# Side-chain replacements in a minibinder against a Chitinophaga helix-turn-helix protein

The starting design was an 86-residue minibinder modeled against a helix-turn-helix protein from Chitinophaga, the target sequence possibly representing a single domain. Every structure and every effect on binding described here came from computation rather than experiment.

Target sequence: MNDEQKKKFLALVSDKTSSFEERVTFRTENKAWLAKSGALATKIIIFLDAHKITQKELAERLGISPQQVNKILQGQENMTLQTITAIETALNIELIKVVSNPVPRAAINKNSDHA

Starting binder sequence: MKELKAKHVELGSYEKDGKSYREGFLLDSDGKEYYYDLGEAPPMPASYTKKEAIKALELAIKKVKNPDTKFVLEMMLMLAKELPDD

The predicted pose of the binder on its target:
């Protein structure tokens, strides 16, 4: 970032005190399930955008409130399998499946990556 | 002017009055926090790691029309690419 870019950037952002360190700590400690929840939310958002489906329309298909869809798509909630499969059905897509050959993570190698 | 270096870069979402908004957070190498409200937008996925932040920023840049917001996102993307690998 050059000096002109930095000057403009600092003029547009604000100094905000927040619970940032607590959020980073929480996310670090819960990284495994948050990574999966975030990945699911990302795939859903991309699909909705590509097919011009609104969050309100998804909510109608699922029989839940638009606020509830909004929370799901923030990617910070522990989605139930029931919720995930309901979304798969509503959008006619596949979001998850069980790995064919689960392996211990300590023994993972290149051949297991393509499963 | 001291070079701005990030320790953490994050995009998030919040809800107010039934509407979804996007927000950006930057923690610099000195521990100072910076914030930008991107305005009303669809919620975004969690972006806690370097890879997640880069992906979220790239997606947001494609959709944003406001030139000031786009500039802020582009600067955050530059800073996120300089983060240590996950």
């Amino acid at each position: 970032m050059n000096d002109e870019q930095k000057k403009k950037f600092l003029a547009l952002v604000s100094d905000k005190t927040s619970s940032f360190e607590e959020r980073v700590t929480f996310r670090t400690e819960n990284k495994a399930w948050l990574a999966k929840s975030g990945a699911l939310a990302t795939k859903i958002i991309i699909f909705l955008d590509a097919h011009k489906i609104t969050q309100k329309e998804l909510a109608e298909r699922l029989g839940i409130s638009p606020q509830q869809v909004n929370k799901i798509l923030q990617g910070q909630e522990n989605m139930t399998l029931q919720t995930i499969t309901a979304i798969e059905t509503a959008l006619n897509i596949e979001l998850i499946k069980v790995v064919s050959n689960p392996v211990p993570r300590a023994a993972i190698n290149k051949n297991s990556d393509h499963a | 002017m001291k070079e701005l270096k990030a320790k953490h870069v994050e995009l998030g979402s919040y809800e107010k009055d039934g509407k979804s908004y996007r927000e950006g957070f930057l923690l610099d190498s000195d521990g100072k926090e910076y914030y930008y409200d991107l305005g009303e937008a669809p919620p975004m996925p969690a972006s806690y790691t370097k890879k997640e932040a880069i992906k979220a920023l790239e997606l947001a840049i494609k959709k944003v029309k406001n030139p000031d917001t786009k500039f802020v996102l582009e600067m955050m993307l530059m800073l996120a690419k300089e983060l240590p690998d996950d």

The binder met the target's N-terminal helix with a largely hydrophobic face. Binder Leu4, Leu26, Phe71, Met75 and Met76 surrounded target Phe9, while binder Tyr34, Tyr36 and Val72 covered target Leu10, Leu12 and Val13. On the binder's third strand, Tyr35 formed a backbone-to-backbone hydrogen bond with target Ser14. Farther along, the binder's sheet lay against target Phe20, Arg23 and Arg27, and a loop bearing Pro43 and Pro45 reached the target's later helices.

Each mutant was made from, and compared with, the best design up to that point, termed the parent sequence. All replacements were in the binder.

1. Under the replacement of Tyr48 with Arg, the predicted affinity stayed about the same. In this loop position, the tyrosine had rested against target Arg27 and Leu34, whereas the arginine touched only Arg27. The Leu34 contact therefore appeared to contribute little, and the positive charge brought no evident benefit. The starting design remained the parent sequence.

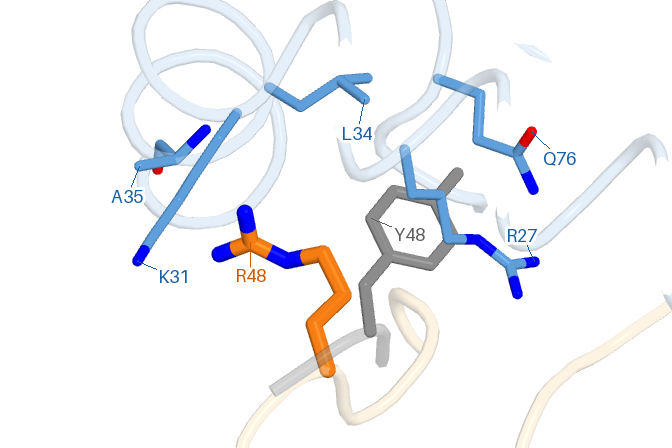
Tyr48 to Arg near target Arg27 and Leu34, with the old side chain in gray, the new one in orange and target residues in blue. In every panel, a dashed line is a polar contact in that particular model; the description keeps to bonds found in a majority of the models.

2. With Tyr36 to Phe and Ser47 to Thr, the modeled complex seemed far more tightly bound. On the third strand, Tyr36 had contacted target Leu12 and Val13; the phenylalanine kept these and added Phe9. Removing the hydroxyl plausibly let the ring settle among nonpolar side chains without burying a polar group. Loop position 47 made no persistent target contact as either residue. Elsewhere, binder Ser13 gained a hydrogen bond to target Gln74 and binder Tyr14 came against target Thr17 and Arg23, although some packing around target Phe20 and Arg23 was lost. This mutant alone could not divide the credit between its replacements, and both entered the new parent sequence.

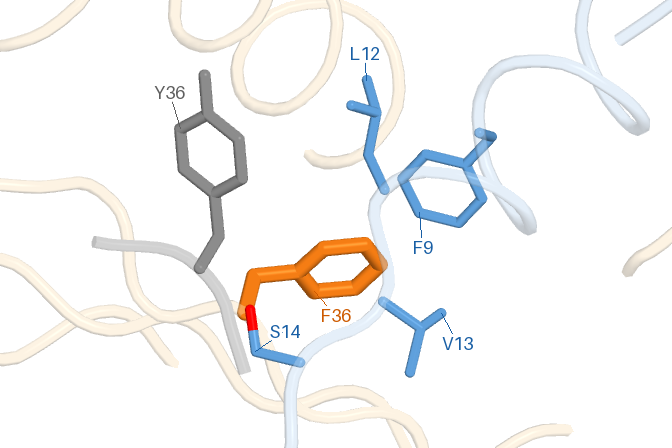
Tyr36 to Phe beside target Phe9, Leu12, Val13 and Ser14.

3. Modeling suggested that Glu33 to Leu together with Met75 to Glu greatly loosened binding. No reliable pose was obtained, so the new contacts were unknown. In the parent, Glu33 on the third strand had formed a salt bridge with target Lys16, though it also lay near the like-charged Glu21. Met75, in the second helix, had packed against target Met1, Gln5 and Phe9. Either losing the salt bridge or placing a carboxylate in a hydrophobic cluster could have been responsible. Neither replacement was kept.

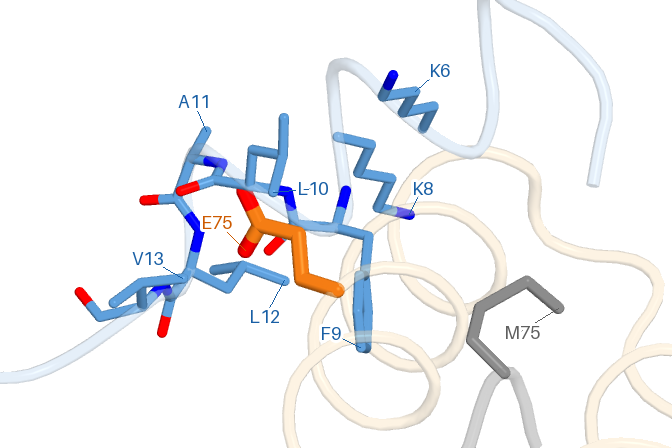
Met75 to Glu, with the mutant laid onto the parent's pose, near target Lys6, Lys8, Phe9 and Leu12.

4. According to the prediction, the mutant carrying Asp37 to Lys and Pro43 to Leu bound far worse than the parent sequence. Lys37 preserved the third strand's backbone hydrogen bond to target Ser14 and also leaned against that residue. In the loop, Pro43 had touched target Gln55, Asn70, Leu73 and Gln74, but leucine retained only Asn70 and Gln74. Binder Ser13 also lost its bond to Gln74. The compact proline ring may have fitted this surface better, although the charge reversal at position 37 could also have contributed. The mutant was discarded.

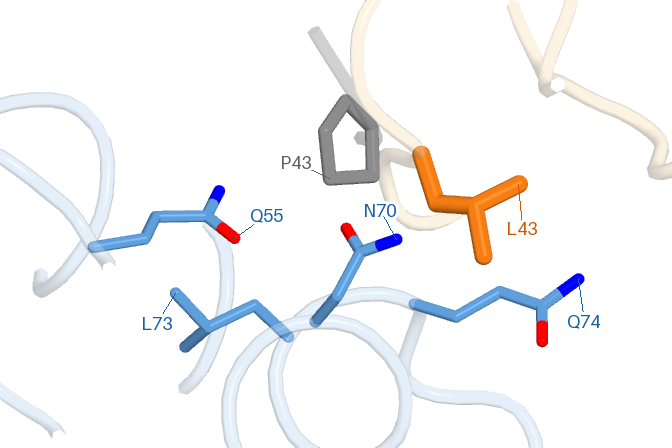
Pro43 to Leu beside target Gln55, Asn70, Leu73 and Gln74.

5. Under Ser13 to Lys and Tyr14 to Asn, the computed affinity fell steeply, and the binder could not be placed with confidence. These first-strand neighbors had supplied a hydrogen bond to target Gln74 and packing against target Thr17 and Arg23, respectively. A long lysine would be unlikely to reproduce the serine's short-range bond, and asparagine offers much less surface than an aromatic ring, but the two effects could not be separated. The parent sequence stood.

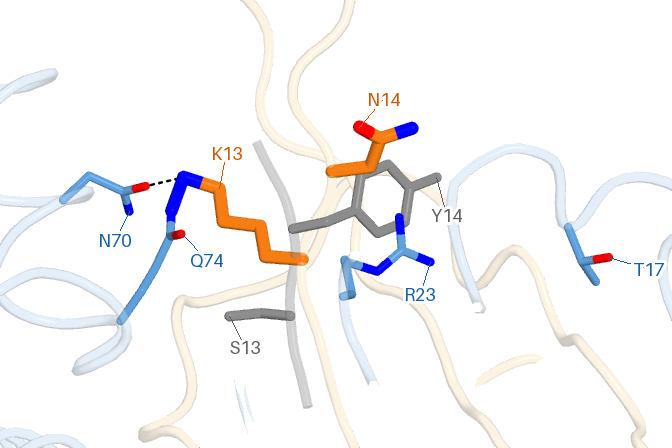
Ser13 to Lys and Tyr14 to Asn near target Thr17, Arg23, Asn70 and Gln74.

6. With Ala46 to Pro, the complex seemed more tightly bound in the model. The alanine had touched target Arg27, and the proline kept this contact while extending to Gln76. Because proline restricts backbone rotation, it may also have held this already proline-rich loop in a shape suited to the target. The replacement was carried forward into a new parent sequence.

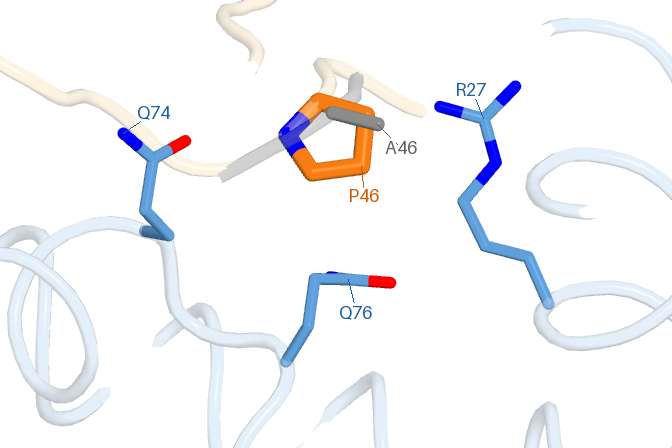
Ala46 to Pro beside target Arg27, Gln74 and Gln76.

7. The modeled complex indicated that Tyr35 to Leu loosened binding greatly. From the third strand, the tyrosine had lain along target Ser14, Asp15, Lys16 and Thr17 and reached Phe20. Leucine preserved the backbone bond to Ser14 but packed only against Phe20. Binder Tyr14 also left target Thr17 and Arg23, and new hydrogen bonds from binder Tyr14 and Asp37 did not compensate. The broad ring was probably needed to cover this target loop, and Tyr35 was retained.

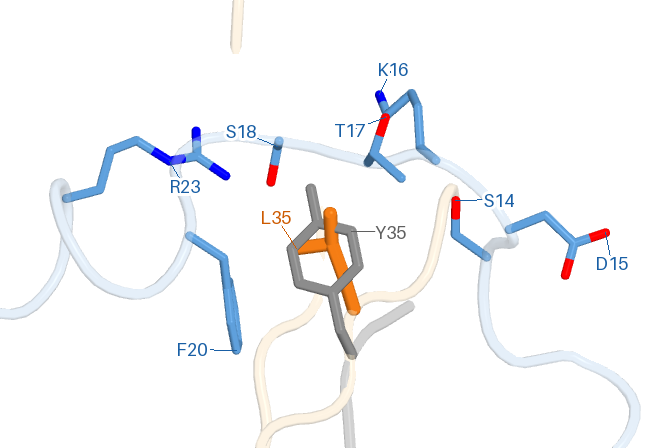
Tyr35 to Leu beside target Ser14 through Ser18, Phe20 and Arg23.

8. The mutant combining His8 to Asp with Gly12 to Arg was predicted to bind far worse than the parent sequence. Neither first-strand residue had made a lasting target contact before. In a shifted pose, Asp8 lay against target Phe20 and Val24, while Arg12 hydrogen-bonded to target Gln74 but approached the positive Arg23. Binder Tyr14 lost its packing, and the Ser13 bond to Gln74 gave way to one involving the backbone. Charge repulsion and the displacement may have outweighed the new contacts. Both replacements were dropped.

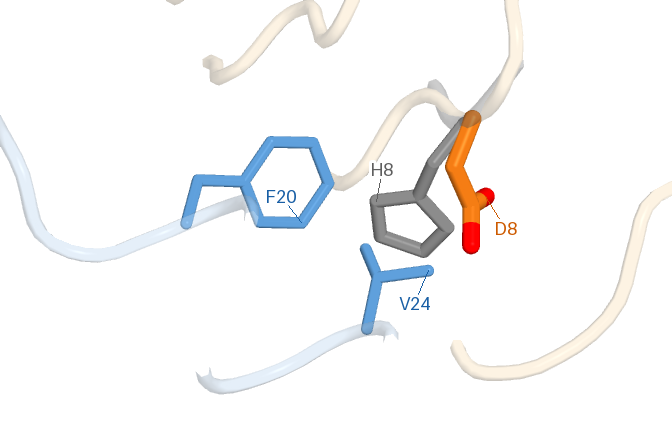
His8 to Asp, with the parent binder laid onto the new pose, near target Phe20 and Val24.

9. Under His8 to Asp paired with Asp37 to Glu, the predicted affinity moved downward. Asp8 made no stable contact this time. Glu37 touched target Ser14 but lacked the backbone hydrogen bond seen with aspartate. Binder Tyr14 and Tyr35 lost contact with target Thr17 and Asp15, respectively, while binder Glu23 gained a salt bridge to target Arg27. The longer side chain may have disturbed the fit along the target loop, though a role for Asp8 was not excluded. The parent sequence was unchanged.

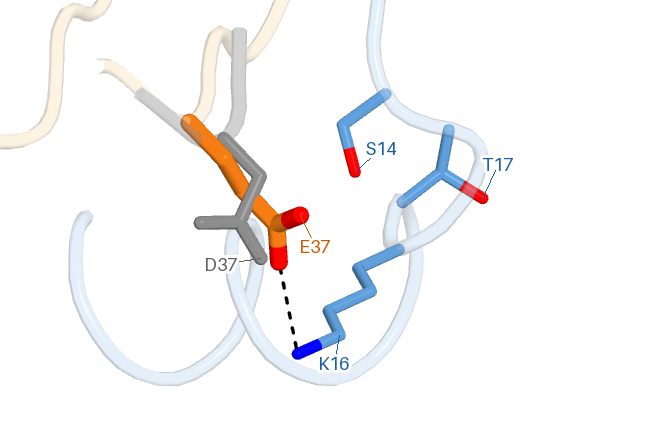
Asp37 to Glu near target Ser14, Lys16 and Thr17.

10. With Phe36 returned to Tyr, the computed complex seemed far more loosely bound. The ring still touched target Leu12 and Val13 but no longer reached Phe9, and the salt bridge from binder Glu33 to target Lys16 disappeared. Since Thr47 remained in place, this reversal isolated position 36 and supported phenylalanine as the main source of the gain in mutant 2. The hydroxyl appeared ill suited to this nonpolar site, and Phe36 was kept.

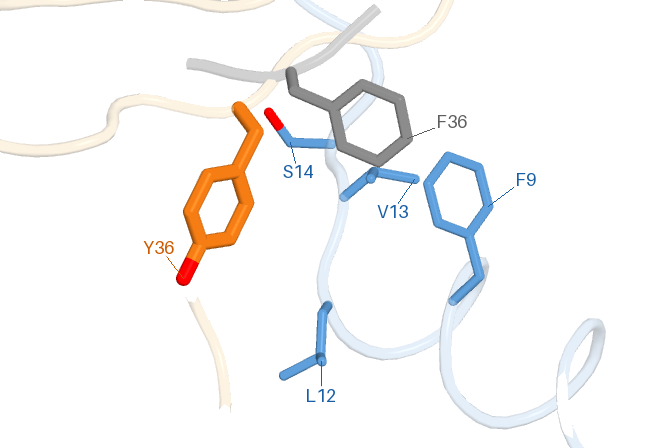
Phe36 to Tyr beside target Phe9, Leu12, Val13 and Ser14.

11. The model suggested that Gly12 to Arg, on its own, loosened binding sharply. Where glycine had made no steady contact, arginine pressed against target Arg23, bringing like charges together. Binder Ser13 lost its bond to target Gln74, and binder Tyr14 again left target Thr17 and Arg23. This replacement was thus sufficient for a large predicted loss without the Asp8 of mutant 8, whether through charge, bulk or the loss of glycine's backbone freedom. It was not adopted.

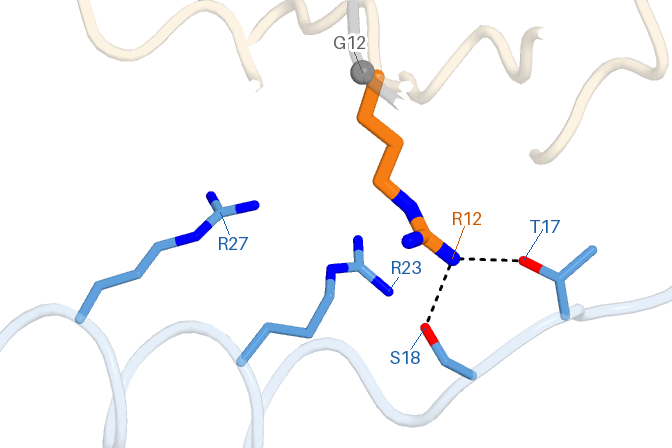
Gly12 to Arg near target Thr17, Ser18, Arg23 and Arg27.

12. According to the prediction, the mutant with Tyr14 to Gln and Glu15 to Thr bound far worse than the parent sequence. Gln14 hydrogen-bonded to target Ser19 and Arg23 and still packed against the latter, but lost Thr17. Next along the first strand, Glu15 had only grazed target Asn70, Lys71 and Gln74, whereas Thr15 hydrogen-bonded to Asn70 and Gln74. Binder Ser13 and Ser20 both lost their bonds to Gln74. The new polar contacts may have displaced existing ones while failing to make up for the aromatic ring. The mutant was set aside.

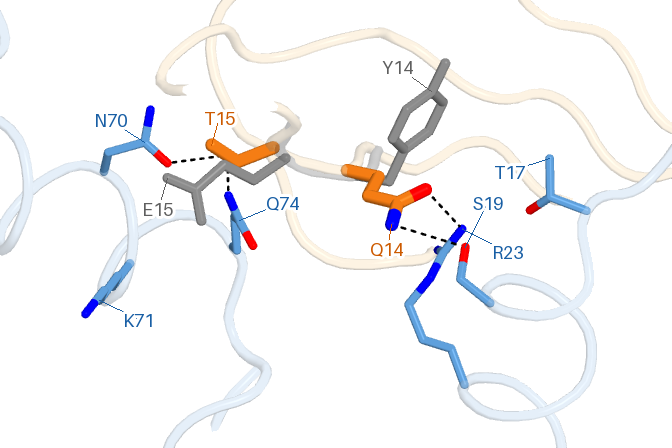
Tyr14 to Gln and Glu15 to Thr near target Thr17, Ser19, Arg23, Asn70, Lys71 and Gln74.

13. Under Phe36 to Asp and Phe71 to Tyr, the modeled affinity dropped sharply, and no dependable pose emerged. Phe36 had covered target Phe9, Leu12 and Val13, while Phe71, in the second helix, had met target Gln5, Lys8 and Phe9. Given that even a hydroxyl was poorly tolerated at position 36, a charged aspartate there was the likelier cause, though Tyr71 was not tested alone. Both phenylalanines were retained.

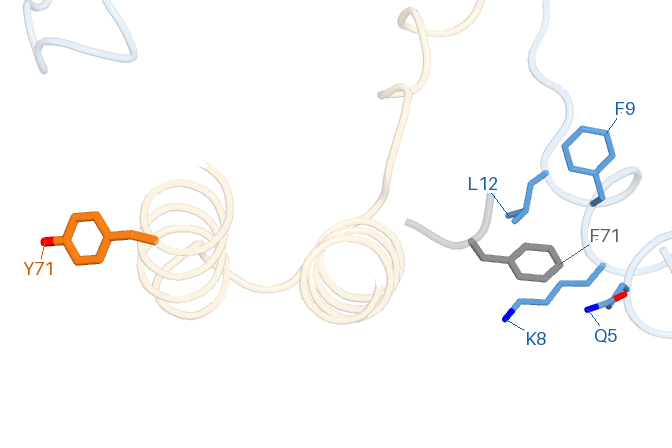
Phe71 to Tyr, with the mutant laid onto the parent's pose, near target Gln5, Lys8, Phe9 and Leu12.

14. With Glu15 to Asn, the predicted complex seemed about as tightly bound as before. The asparagine turned a glancing contact into hydrogen bonds with target Asn70 and Gln74, and packed against the latter. Such bonds often yield little net gain because they replace bonds to water. Their resemblance to those of Thr15 hinted that position 14 had been the greater liability in mutant 12. The parent sequence kept Glu15.

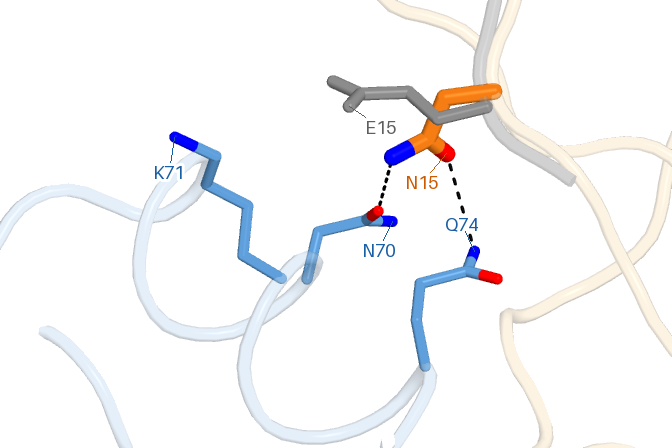
Glu15 to Asn beside target Asn70, Lys71 and Gln74.

15. The modeled complex suggested that Asp37 to Glu, alone, greatly loosened binding. The glutamate hydrogen-bonded to target Ser14 and formed a salt bridge with target Lys16, but the original backbone bond was absent. Binder Glu33 lost its own bridge to Lys16, and binder Tyr14 lost its packing on target Thr17 and Arg23. The longer acid thus appeared to trade one salt bridge for another while unsettling its surroundings. The contacts did not explain why the loss was milder alongside Asp8 in mutant 9. Asp37 stayed.

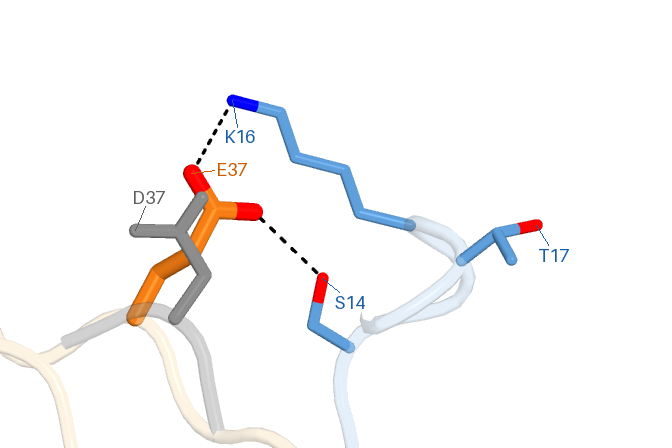
Asp37 to Glu beside target Ser14, Lys16 and Thr17.

16. The Phe25 to Gln mutant was predicted to bind far worse than the parent sequence. Both residues packed against target Phe20 from the second strand, and no contact was lost, so the contacts alone did not account for the result. A polar amide may have been a poor substitute for an aromatic partner to Phe20, or may have supported the binder's sheet less well. The replacement was rejected.

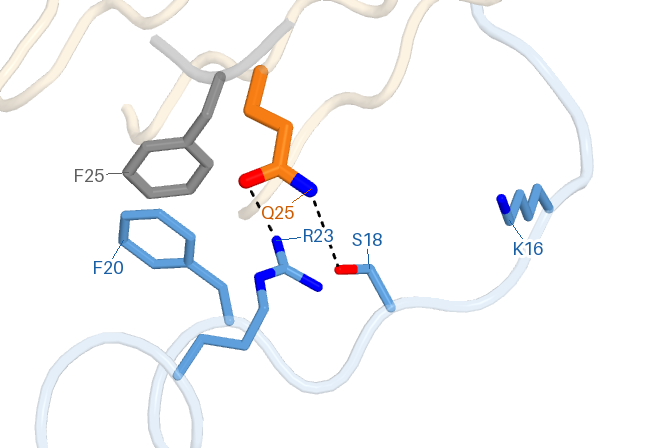
Phe25 to Gln near target Lys16, Ser18, Phe20 and Arg23.

The best design overall was mutant 6, which carried Tyr36 to Phe, Ser47 to Thr and Ala46 to Pro. It had a confidently modeled interface and was predicted to bind far better than the starting design.

Final binder sequence: MKELKAKHVELGSYEKDGKSYREGFLLDSDGKEYYFDLGEAPPMPPTYTKKEAIKALELAIKKVKNPDTKFVLEMMLMLAKELPDD

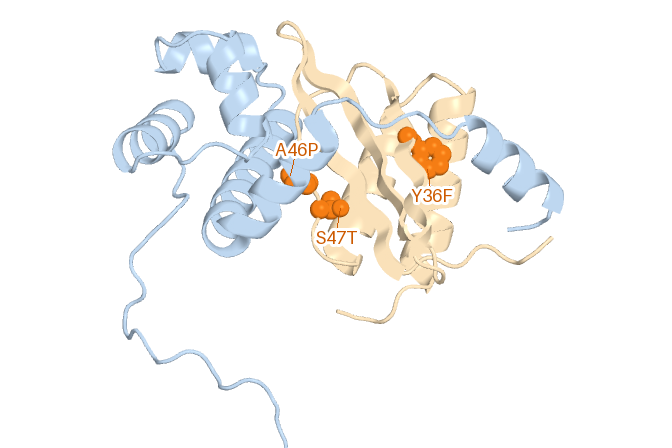
The final complex, with the target in pale blue, the binder in pale orange and the side chains that differ from the start as orange spheres.

Taken together, the predictions favored a nonpolar face against target Phe9, Leu12 and Val13, with phenylalanine at binder position 36 and, less directly tested, Phe71 and Met75 alongside it. Along the target segment from Ser14 to Phe20, they favored backbone pairing, the aromatic side chains of binder Tyr35 and Phe25, and a short aspartate at position 37. Proline was preferred at position 46, facing target Arg27 and Gln76. Binder Ser13, Tyr14, Glu33 and Pro43 also appeared worth preserving, although each was changed only in combination, while positions 15 and 48 tolerated the single replacements tried. The predictions disfavored polar groups in the hydrophobic patch, arginine in place of binder Gly12 beside target Arg23, and new hydrogen bonds or salt bridges obtained at the expense of existing packing.